User: The target is a YafQ family toxin from a Helicobacter type II toxin-antitoxin system, possibly just one domain of it.

Target sequence: MRELEYKKSFFKDAQVLAKNGFDLTILNPLLDKLRSGEALESKYKDHQLQGKLKDYREFHLKGDILVLYKITDTMLTLCAIDNHNNLFKRFSK

Starting 86-residue minibinder: QKKKKRLFFLFSDDDVILSIEDDDDDDDDDIIVLFIVDKKNSYLKPIIFNVKDEKAREEVREKLKKYSKEAVEKFDEIMEEYLKNQ

Predicted complex (target, then binder):
């Protein structure tokens, strides 16, 4: 089972969502699946990003909210959680 | 009033993170988020509370006792600093 790591940027993103009433606990079972190597259900549209972001993966958590992460054989690293437009601005250059 | 997010780590080891985030938006500077993270069990839980609400602070403080005496001590220090700066 992969080890779990959270970047500081993830906590900064997450606190904004939590203050606005978003239920972050729905993330927890998905993290367990990713750590065990289990695929997420197709509705989450989990996929690798392209180009300079090819080391990242993303999935759609709920509504417009995406989770950006990295995964290796040993590590799952949560990098960001934000709406599509904000992630695009932050990571698209 | 503050313009930048503040992240304080109350307690961190290989399995557990307790952290406080405060955001820099203008709606209510007294509202903060404590994250309880149990990495071993894939668990993340935010607790949102008003720092000026004594009952809420005590309830959070009681939850932190389950994790470590150091977390409680650090929480008390951070709460004192927040209340002094208001």
């Amino acid at each position: 089972m992969r080890e779990l790591e959270y970047k500081k940027s993830f906590f900064k993103d997450a606190q904004v969502l939590a203050k606005n009433g978003f239920d972050l606990t729905i993330l927890n079972p998905l993290l367990d699946k990713l750590r065990s190597g289990e695929a997420l259900e197709s509705k989450y549209k989990d996929h690798q990003l392209q180009g300079k972001l090819k080391d990242y993966r993303e999935f759609h958590l709920k509504g417009d909210i995406l989770v950006l992460y990295k995964i290796t054989d040993t590590m799952l690293t949560l990098c960001a959680i934000d709406n599509h437009n904000n992630l695009f601005k932050r990571f698209s250059k | 009033q503050k313009k930048k997010k503040r992240l304080f780590f109350l307690f961190s080891d290989d399995d557990v993170i307790l952290s406080i985030e405060d955001d820099d938006d203008d709606d209510d500077d007294d509202i903060i988020v404590l994250f309880i993270v149990d990495k071993k069990n894939s668990y993340l839980k935010p607790i949102i509370f008003n720092v000026k609400d004594e009952k809420a602070r005590e309830e959070v403080r009681e939850k932190l006792k389950k994790y470590s005496k150091e977390a409680v001590e650090k929480f008390d220090e951070i709460m004192e600093e927040y209340l002094k700066n208001q």

Where is the site?

Reply: It is a mostly helical target surface including Phe11, Gln15, Lys19, Leu24, Asn28 and Arg35, with Leu4 and Tyr6 on a neighbouring strand. All structures and binding outcomes here are computed predictions, not assay results.

User: Each mutant alters the binder and is compared with the best design so far, the reference. What is the expected affinity change for p.Asp23Trp/p.Lys40Asp/p.Asn41Glu?

Reply: A large predicted decrease, with no reliable placement on the target. In the reference, binder Asp23 only grazes target Gln15, Val16 and Lys19. Binder Lys40 hydrogen-bonds through its backbone to target Arg35, which binder Asn41 brushes. These light contacts leave the loss unexplained.

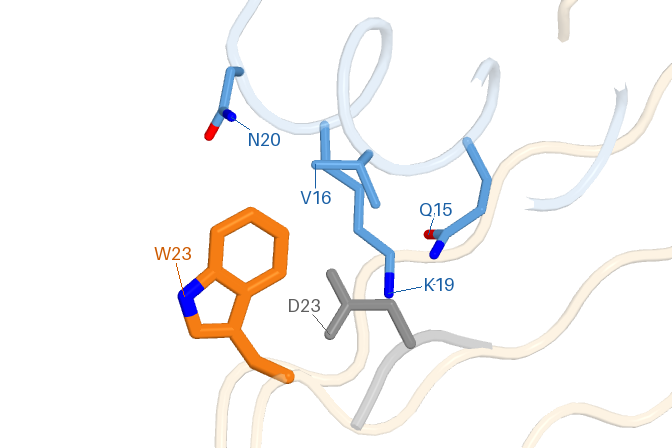
p.Asp23Trp overlaid on the reference pose near target Gln15, Val16 and Lys19, with the old side chain gray, the new orange and target residues blue. Dashes in these pictures mark polar contacts in a single prediction; a bond that most other predictions lack is treated as absent in the text.

User: Is p.Glu21Ser/p.Val33Ala/p.Val37Ile favourable or unfavourable for binding?

Reply: Strongly unfavourable in the prediction, which finds no convincing complex. In the reference, binder Glu21 lies against target Phe11, Lys12 and Gln15, binder Val33 against target Gln15 and Lys19, and binder Val37 against target Tyr6 and Phe11. Shrinking two side chains around target Gln15 may remove useful packing.

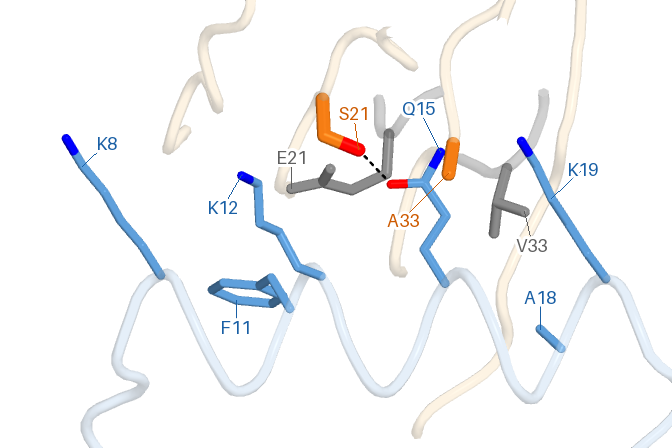
p.Glu21Ser/p.Val33Ala near target Phe11, Lys12, Gln15 and Lys19.

User: How does predicted affinity change with p.Ser19Ala/p.Glu21Val/p.Asp23Ser?

Reply: Predicted affinity rises, making this the reference. Binder Ala19 rests against target Phe11, which serine only skimmed. Binder Val21 keeps just target Gln15, while binder Ser23 gains a hydrogen bond to target Lys19. Binder Phe8 now meets target Lys8, Phe11 and Lys12, although binder Ile31 loses its backbone bond to target Lys19. A less polar strand plausibly suits the target's aromatic ring, but the mutations share the credit.

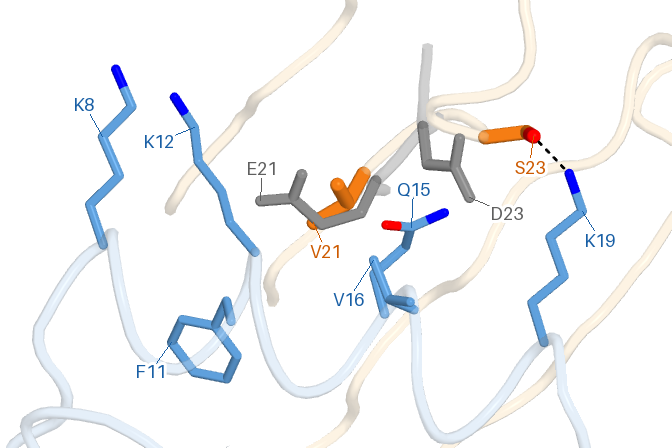
p.Glu21Val/p.Asp23Ser near target Phe11, Gln15 and Lys19.

User: What affinity change is expected for p.Phe35Ser/p.Leu44Gln/p.Ile48Asp?

Reply: A steep predicted drop, leaving the binding mode uncertain. In the reference, binder Phe35 nestles among target Phe11, Ala14, Gln15 and Leu24, binder Leu44 makes a backbone hydrogen bond to target Asn28, and binder Ile48 covers target Ala18. Polar replacements probably serve this largely greasy surface poorly.

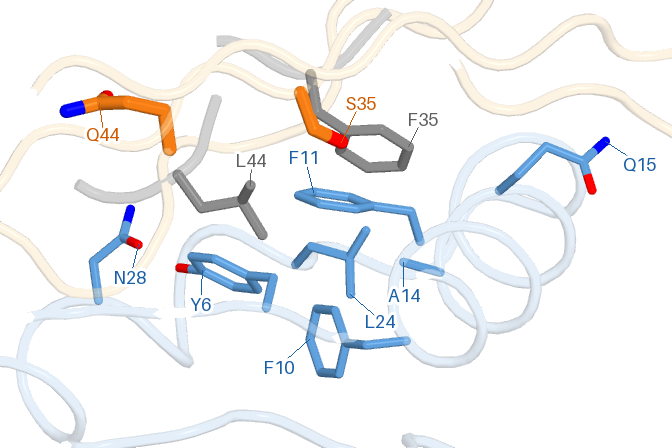
p.Phe35Ser/p.Leu44Gln overlaid on the reference pose near target Phe11, Leu24 and Asn28.

User: Would p.Asp24Pro/p.Tyr43Asn help or hurt binding?

Reply: It is predicted to hurt badly, and no dependable arrangement emerges. In the reference, binder Asp24 sits at the fringe of target Gln15 and Val16, and binder Tyr43 leans on target Asn28. Proline restricts the backbone and might distort the loop beside binder Ser23.

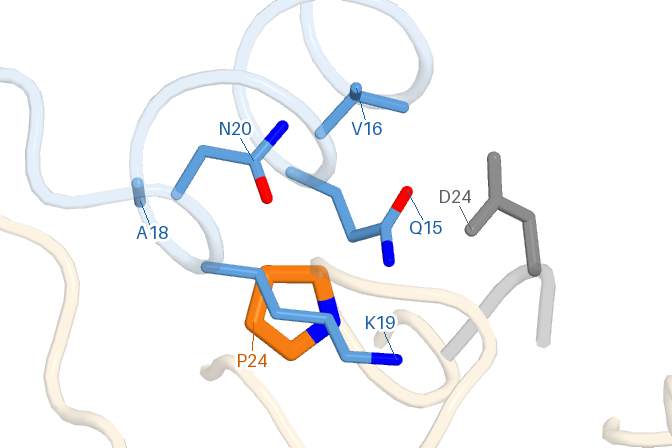
p.Asp24Pro overlaid on the reference pose near target Gln15, Val16 and Lys19.

User: Describe the change in predicted affinity from p.Ala19Lys/p.Asp22Glu/p.Leu44Asn.

Reply: Predicted affinity falls sharply, without a trustworthy complex. In the reference, binder Asp22 and Leu44 form backbone hydrogen bonds to target Gln15 and Asn28, respectively. A long, charged lysine may fit badly where binder Ala19 meets target Phe11.

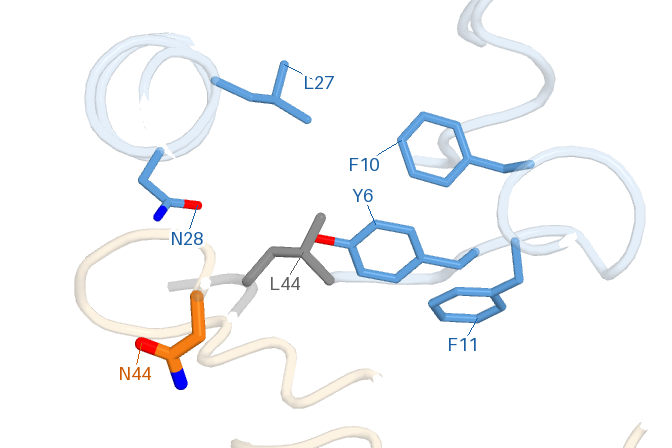
p.Leu44Asn overlaid on the reference pose near target Phe10, Leu27 and Asn28.

User: What is the expected affinity change for p.Phe8Glu/p.Val33Gln?

Reply: A predicted decrease. Binder Glu8 forms a salt bridge with target Lys8 but gives up the phenylalanine's contacts with target Phe11 and Lys12. Binder Gln33 still touches target Gln15, while binder Pro46 and Ile48 leave target Leu24 and Ala18. An exposed charge pair apparently cannot repay the lost nonpolar contact.

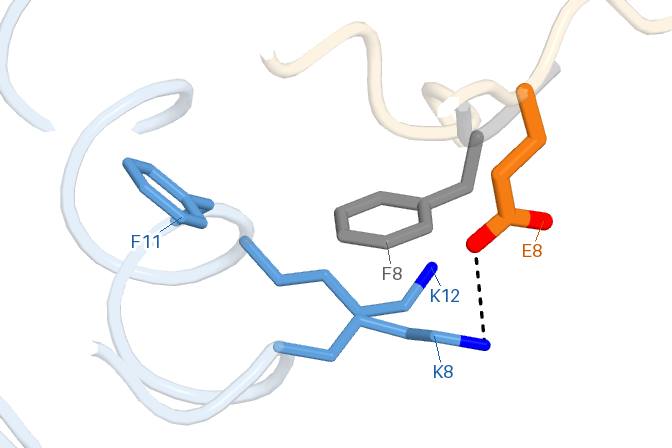
p.Phe8Glu near target Lys8, Phe11 and Lys12.

User: Is p.Leu10Phe/p.Asp25Glu/p.Val37Ile favourable for binding?

Reply: It is predicted to be unfavourable. Binder Phe10 retains target Phe11, and binder Ile37 retains target Tyr6 and Phe11. However, binder Glu25 loses the aspartate's salt bridge to target Lys19, and binder Ile17 slips off target Phe11. Keeping a charge need not preserve its pairing, and the larger hydrophobic residues may displace neighbours.

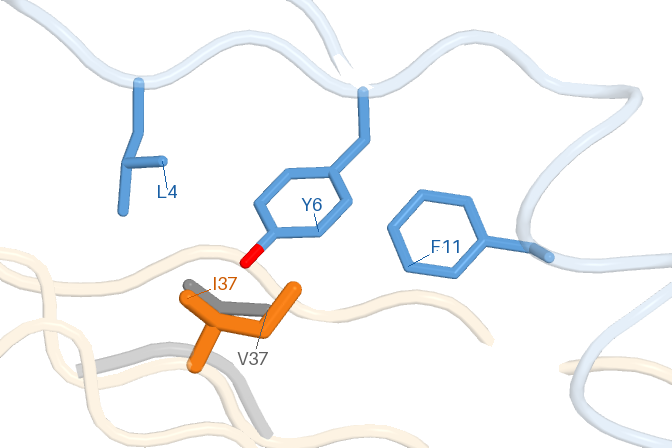
p.Val37Ile near target Leu4, Tyr6 and Phe11.

User: What happens to predicted affinity with p.Phe8Trp/p.Lys39Tyr?

Reply: Predicted affinity falls a long way. Binder Tyr39 keeps the backbone bond to target Arg35 and adds contact with target Leu4 and Tyr6. But binder Trp8 has no stable partner, and binder Leu10 and Ile17 both leave target Phe11. Gains at the edge seem insufficient to offset losses around that ring.

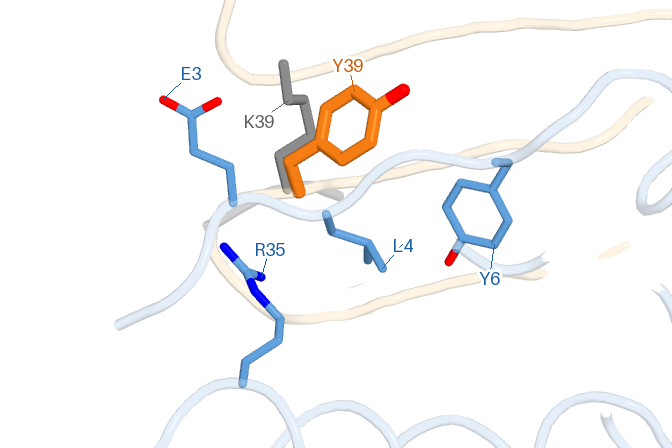
p.Lys39Tyr near target Leu4, Tyr6 and Arg35.

User: What affinity change is expected for p.Phe35Tyr/p.Tyr43Phe?

Reply: A large predicted decrease, with no credible docking. Binder residue 43, which lies against target Asn28 in the reference, loses a hydroxyl, and binder residue 35 gains one. That polar group may be hard to accommodate near target Phe11, Ala14 and Leu24.

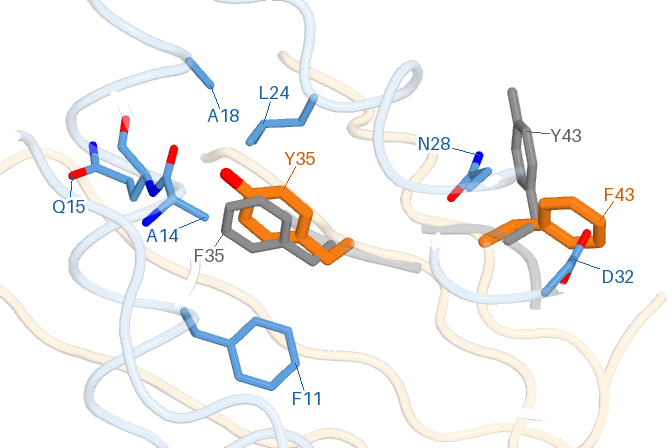
p.Phe35Tyr/p.Tyr43Phe near target Phe11, Ala14, Leu24 and Asn28.

User: Is p.Lys40Arg/p.Leu44Arg favourable or unfavourable?

Reply: Very unfavourable for predicted binding, with the binder's position unresolved. In the reference, binder Lys40 hardly reaches target Arg35, and binder Leu44 bonds to target Asn28 through its backbone. Arginine could make that bond too, so the contacts offer little explanation; leucine may help hold the strand in place.

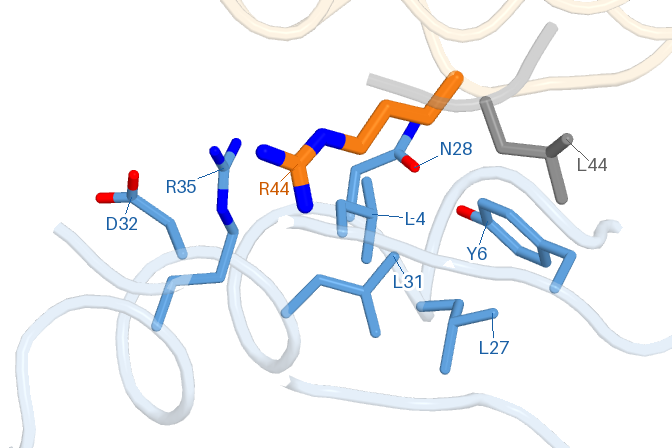
p.Leu44Arg overlaid on the reference pose near target Leu27, Asn28 and Leu31.

User: Describe the change in predicted affinity from p.Asp24Gln/p.Lys45Thr.

Reply: Predicted affinity rises, and this becomes the reference. Binder Gln24 loses the aspartate's faint contact with target Gln15 and Val16, and binder residue 45 has no lasting partner before or after. Contacts do not explain the gain, though threonine's preference for strands might steady the binder.

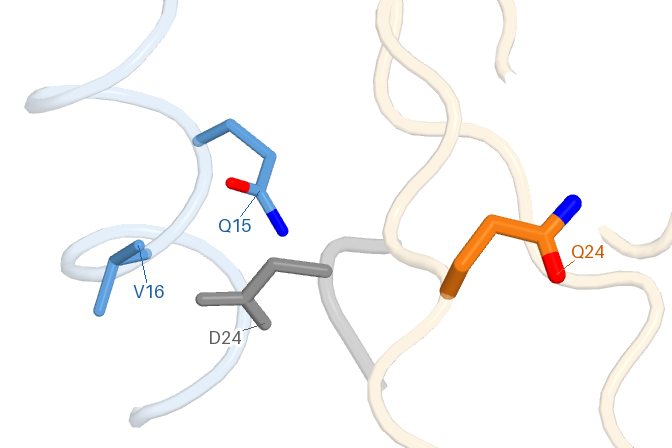
p.Asp24Gln near target Gln15 and Val16.

User: What is the expected affinity change for p.Ser23Gln/p.Asp26Leu/p.Phe35Tyr?

Reply: A large predicted decrease. Binder Gln23 loses serine's hydrogen bond to target Lys19, while binder residue 26 stays uninvolved. Binder Tyr35 hydrogen-bonds to the backbone of target Gln15 but loses target Leu24, and binder Phe8 leaves target Phe11 and Lys12. The new bond may come at the expense of close packing.

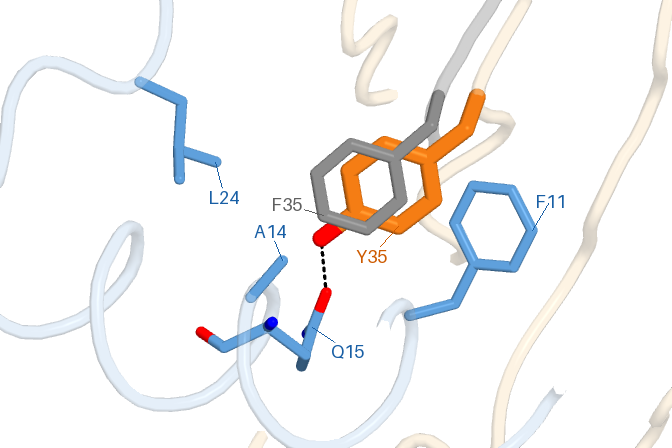
p.Phe35Tyr near target Phe11, Ala14, Gln15 and Leu24.

User: Would p.Ala19Ser/p.Lys39Glu help or hurt binding?

Reply: It is predicted to hurt greatly. Binder Ser19 still touches target Phe11, and binder Glu39 keeps the backbone bond to target Arg35. Yet binder Phe8, Leu10 and Ile17 lose target Lys12, Phe11 and Tyr6, respectively. The serine hydroxyl may unsettle this nonpolar cluster, though the glutamate could also contribute.

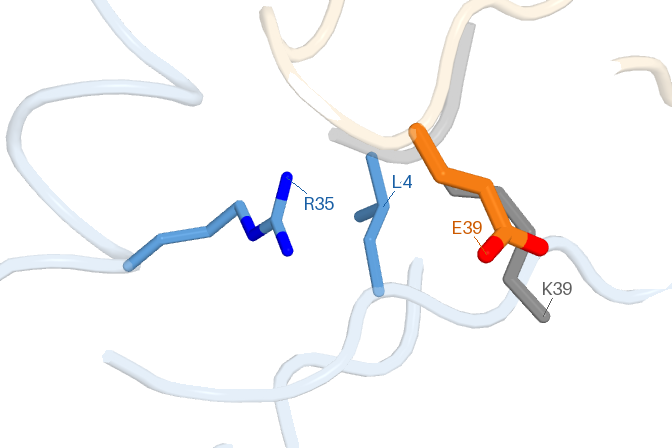
p.Lys39Glu near target Leu4 and Arg35.

User: How does predicted affinity change with p.Val33Thr/p.Tyr43Asp?

Reply: Predicted affinity holds roughly steady, and the reference stays. Binder Thr33, shaped much like valine, keeps its contact with target Gln15. Binder Asp43 only skims target Asn28, suggesting that the tyrosine's contact there is dispensable.

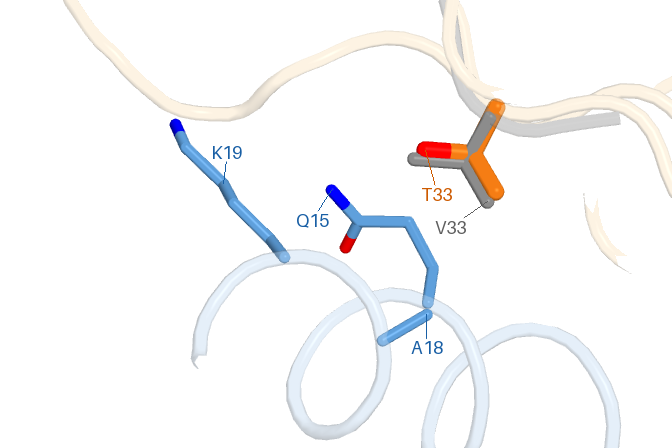
p.Val33Thr near target Gln15, Ala18 and Lys19.

User: What affinity change is expected for p.Ala19Phe/p.Asp26Glu/p.Phe35Asn?

Reply: A severe predicted decrease, with no well-defined complex. Binder residue 26 has no steady partner in the reference, whereas binder Ala19 and Phe35 both meet target Phe11. A bulky ring may crowd the first position, while asparagine probably underfills the second.

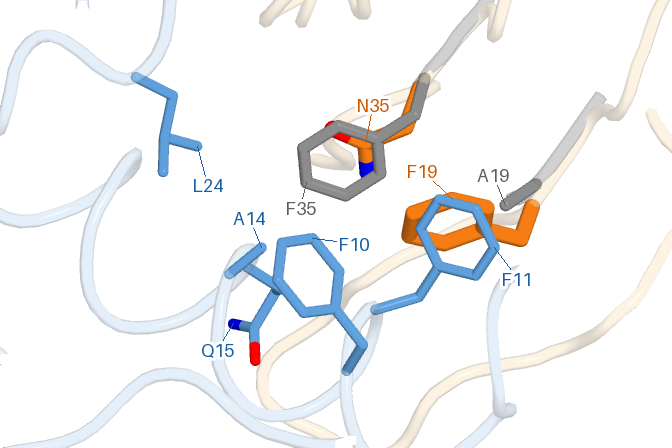
p.Phe35Asn/p.Ala19Phe overlaid on the reference pose near target Phe11, Ala14 and Leu24.

User: Which design is best overall?

Reply: The one carrying p.Ser19Ala/p.Glu21Val/p.Asp23Ser plus p.Asp24Gln/p.Lys45Thr. Its predicted binding is far better than the starting design's, and its interface is modelled with confidence.

Final sequence: QKKKKRLFFLFSDDDVILAIVDSQDDDDDDIIVLFIVDKKNSYLTPIIFNVKDEKAREEVREKLKKYSKEAVEKFDEIMEEYLKNQ

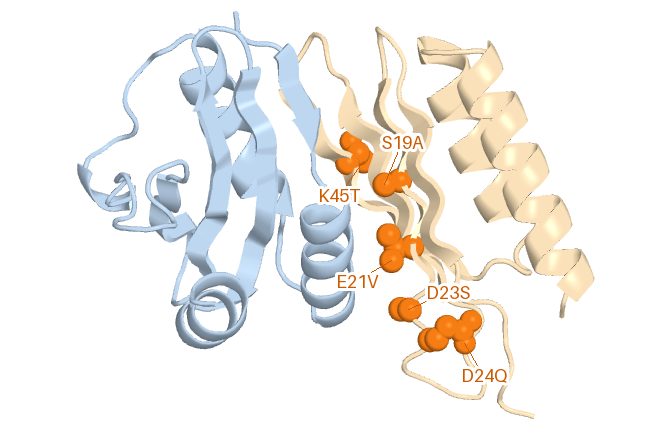
The final complex, with the target pale blue, the binder pale orange and side chains differing from the start as orange spheres.

User: What does this target want from a binder?

Reply: The predictions favour nonpolar cover around target Phe11, supplied by binder Phe8, Leu10, Ile17, Phe35, Val37 and a small Ala19. Binder Phe35 also reaches target Ala14, Gln15 and Leu24, while binder Pro46 and Ile48 extend the cover over target Leu24 and Ala18.

Around that core, they favour compact binder side chains at 21 and 33 against target Gln15, and short polar ones, Ser23 and Asp25, for target Lys19. Binder Lys39 and Ser42 hydrogen-bond to target Arg35, and binder Leu44 to target Asn28. Binder Gln24 and Thr45 appear to help indirectly, and positions 33 and 43 tolerate some polarity.

Every mutant replacing binder Ala19, Phe35 or Leu44 is predicted to bind far worse, though always with other mutations present, so individual blame is an inference. The predictions argue against adding bulk or polarity around target Phe11, and against trading its cover for a salt bridge or an extra contact at the rim.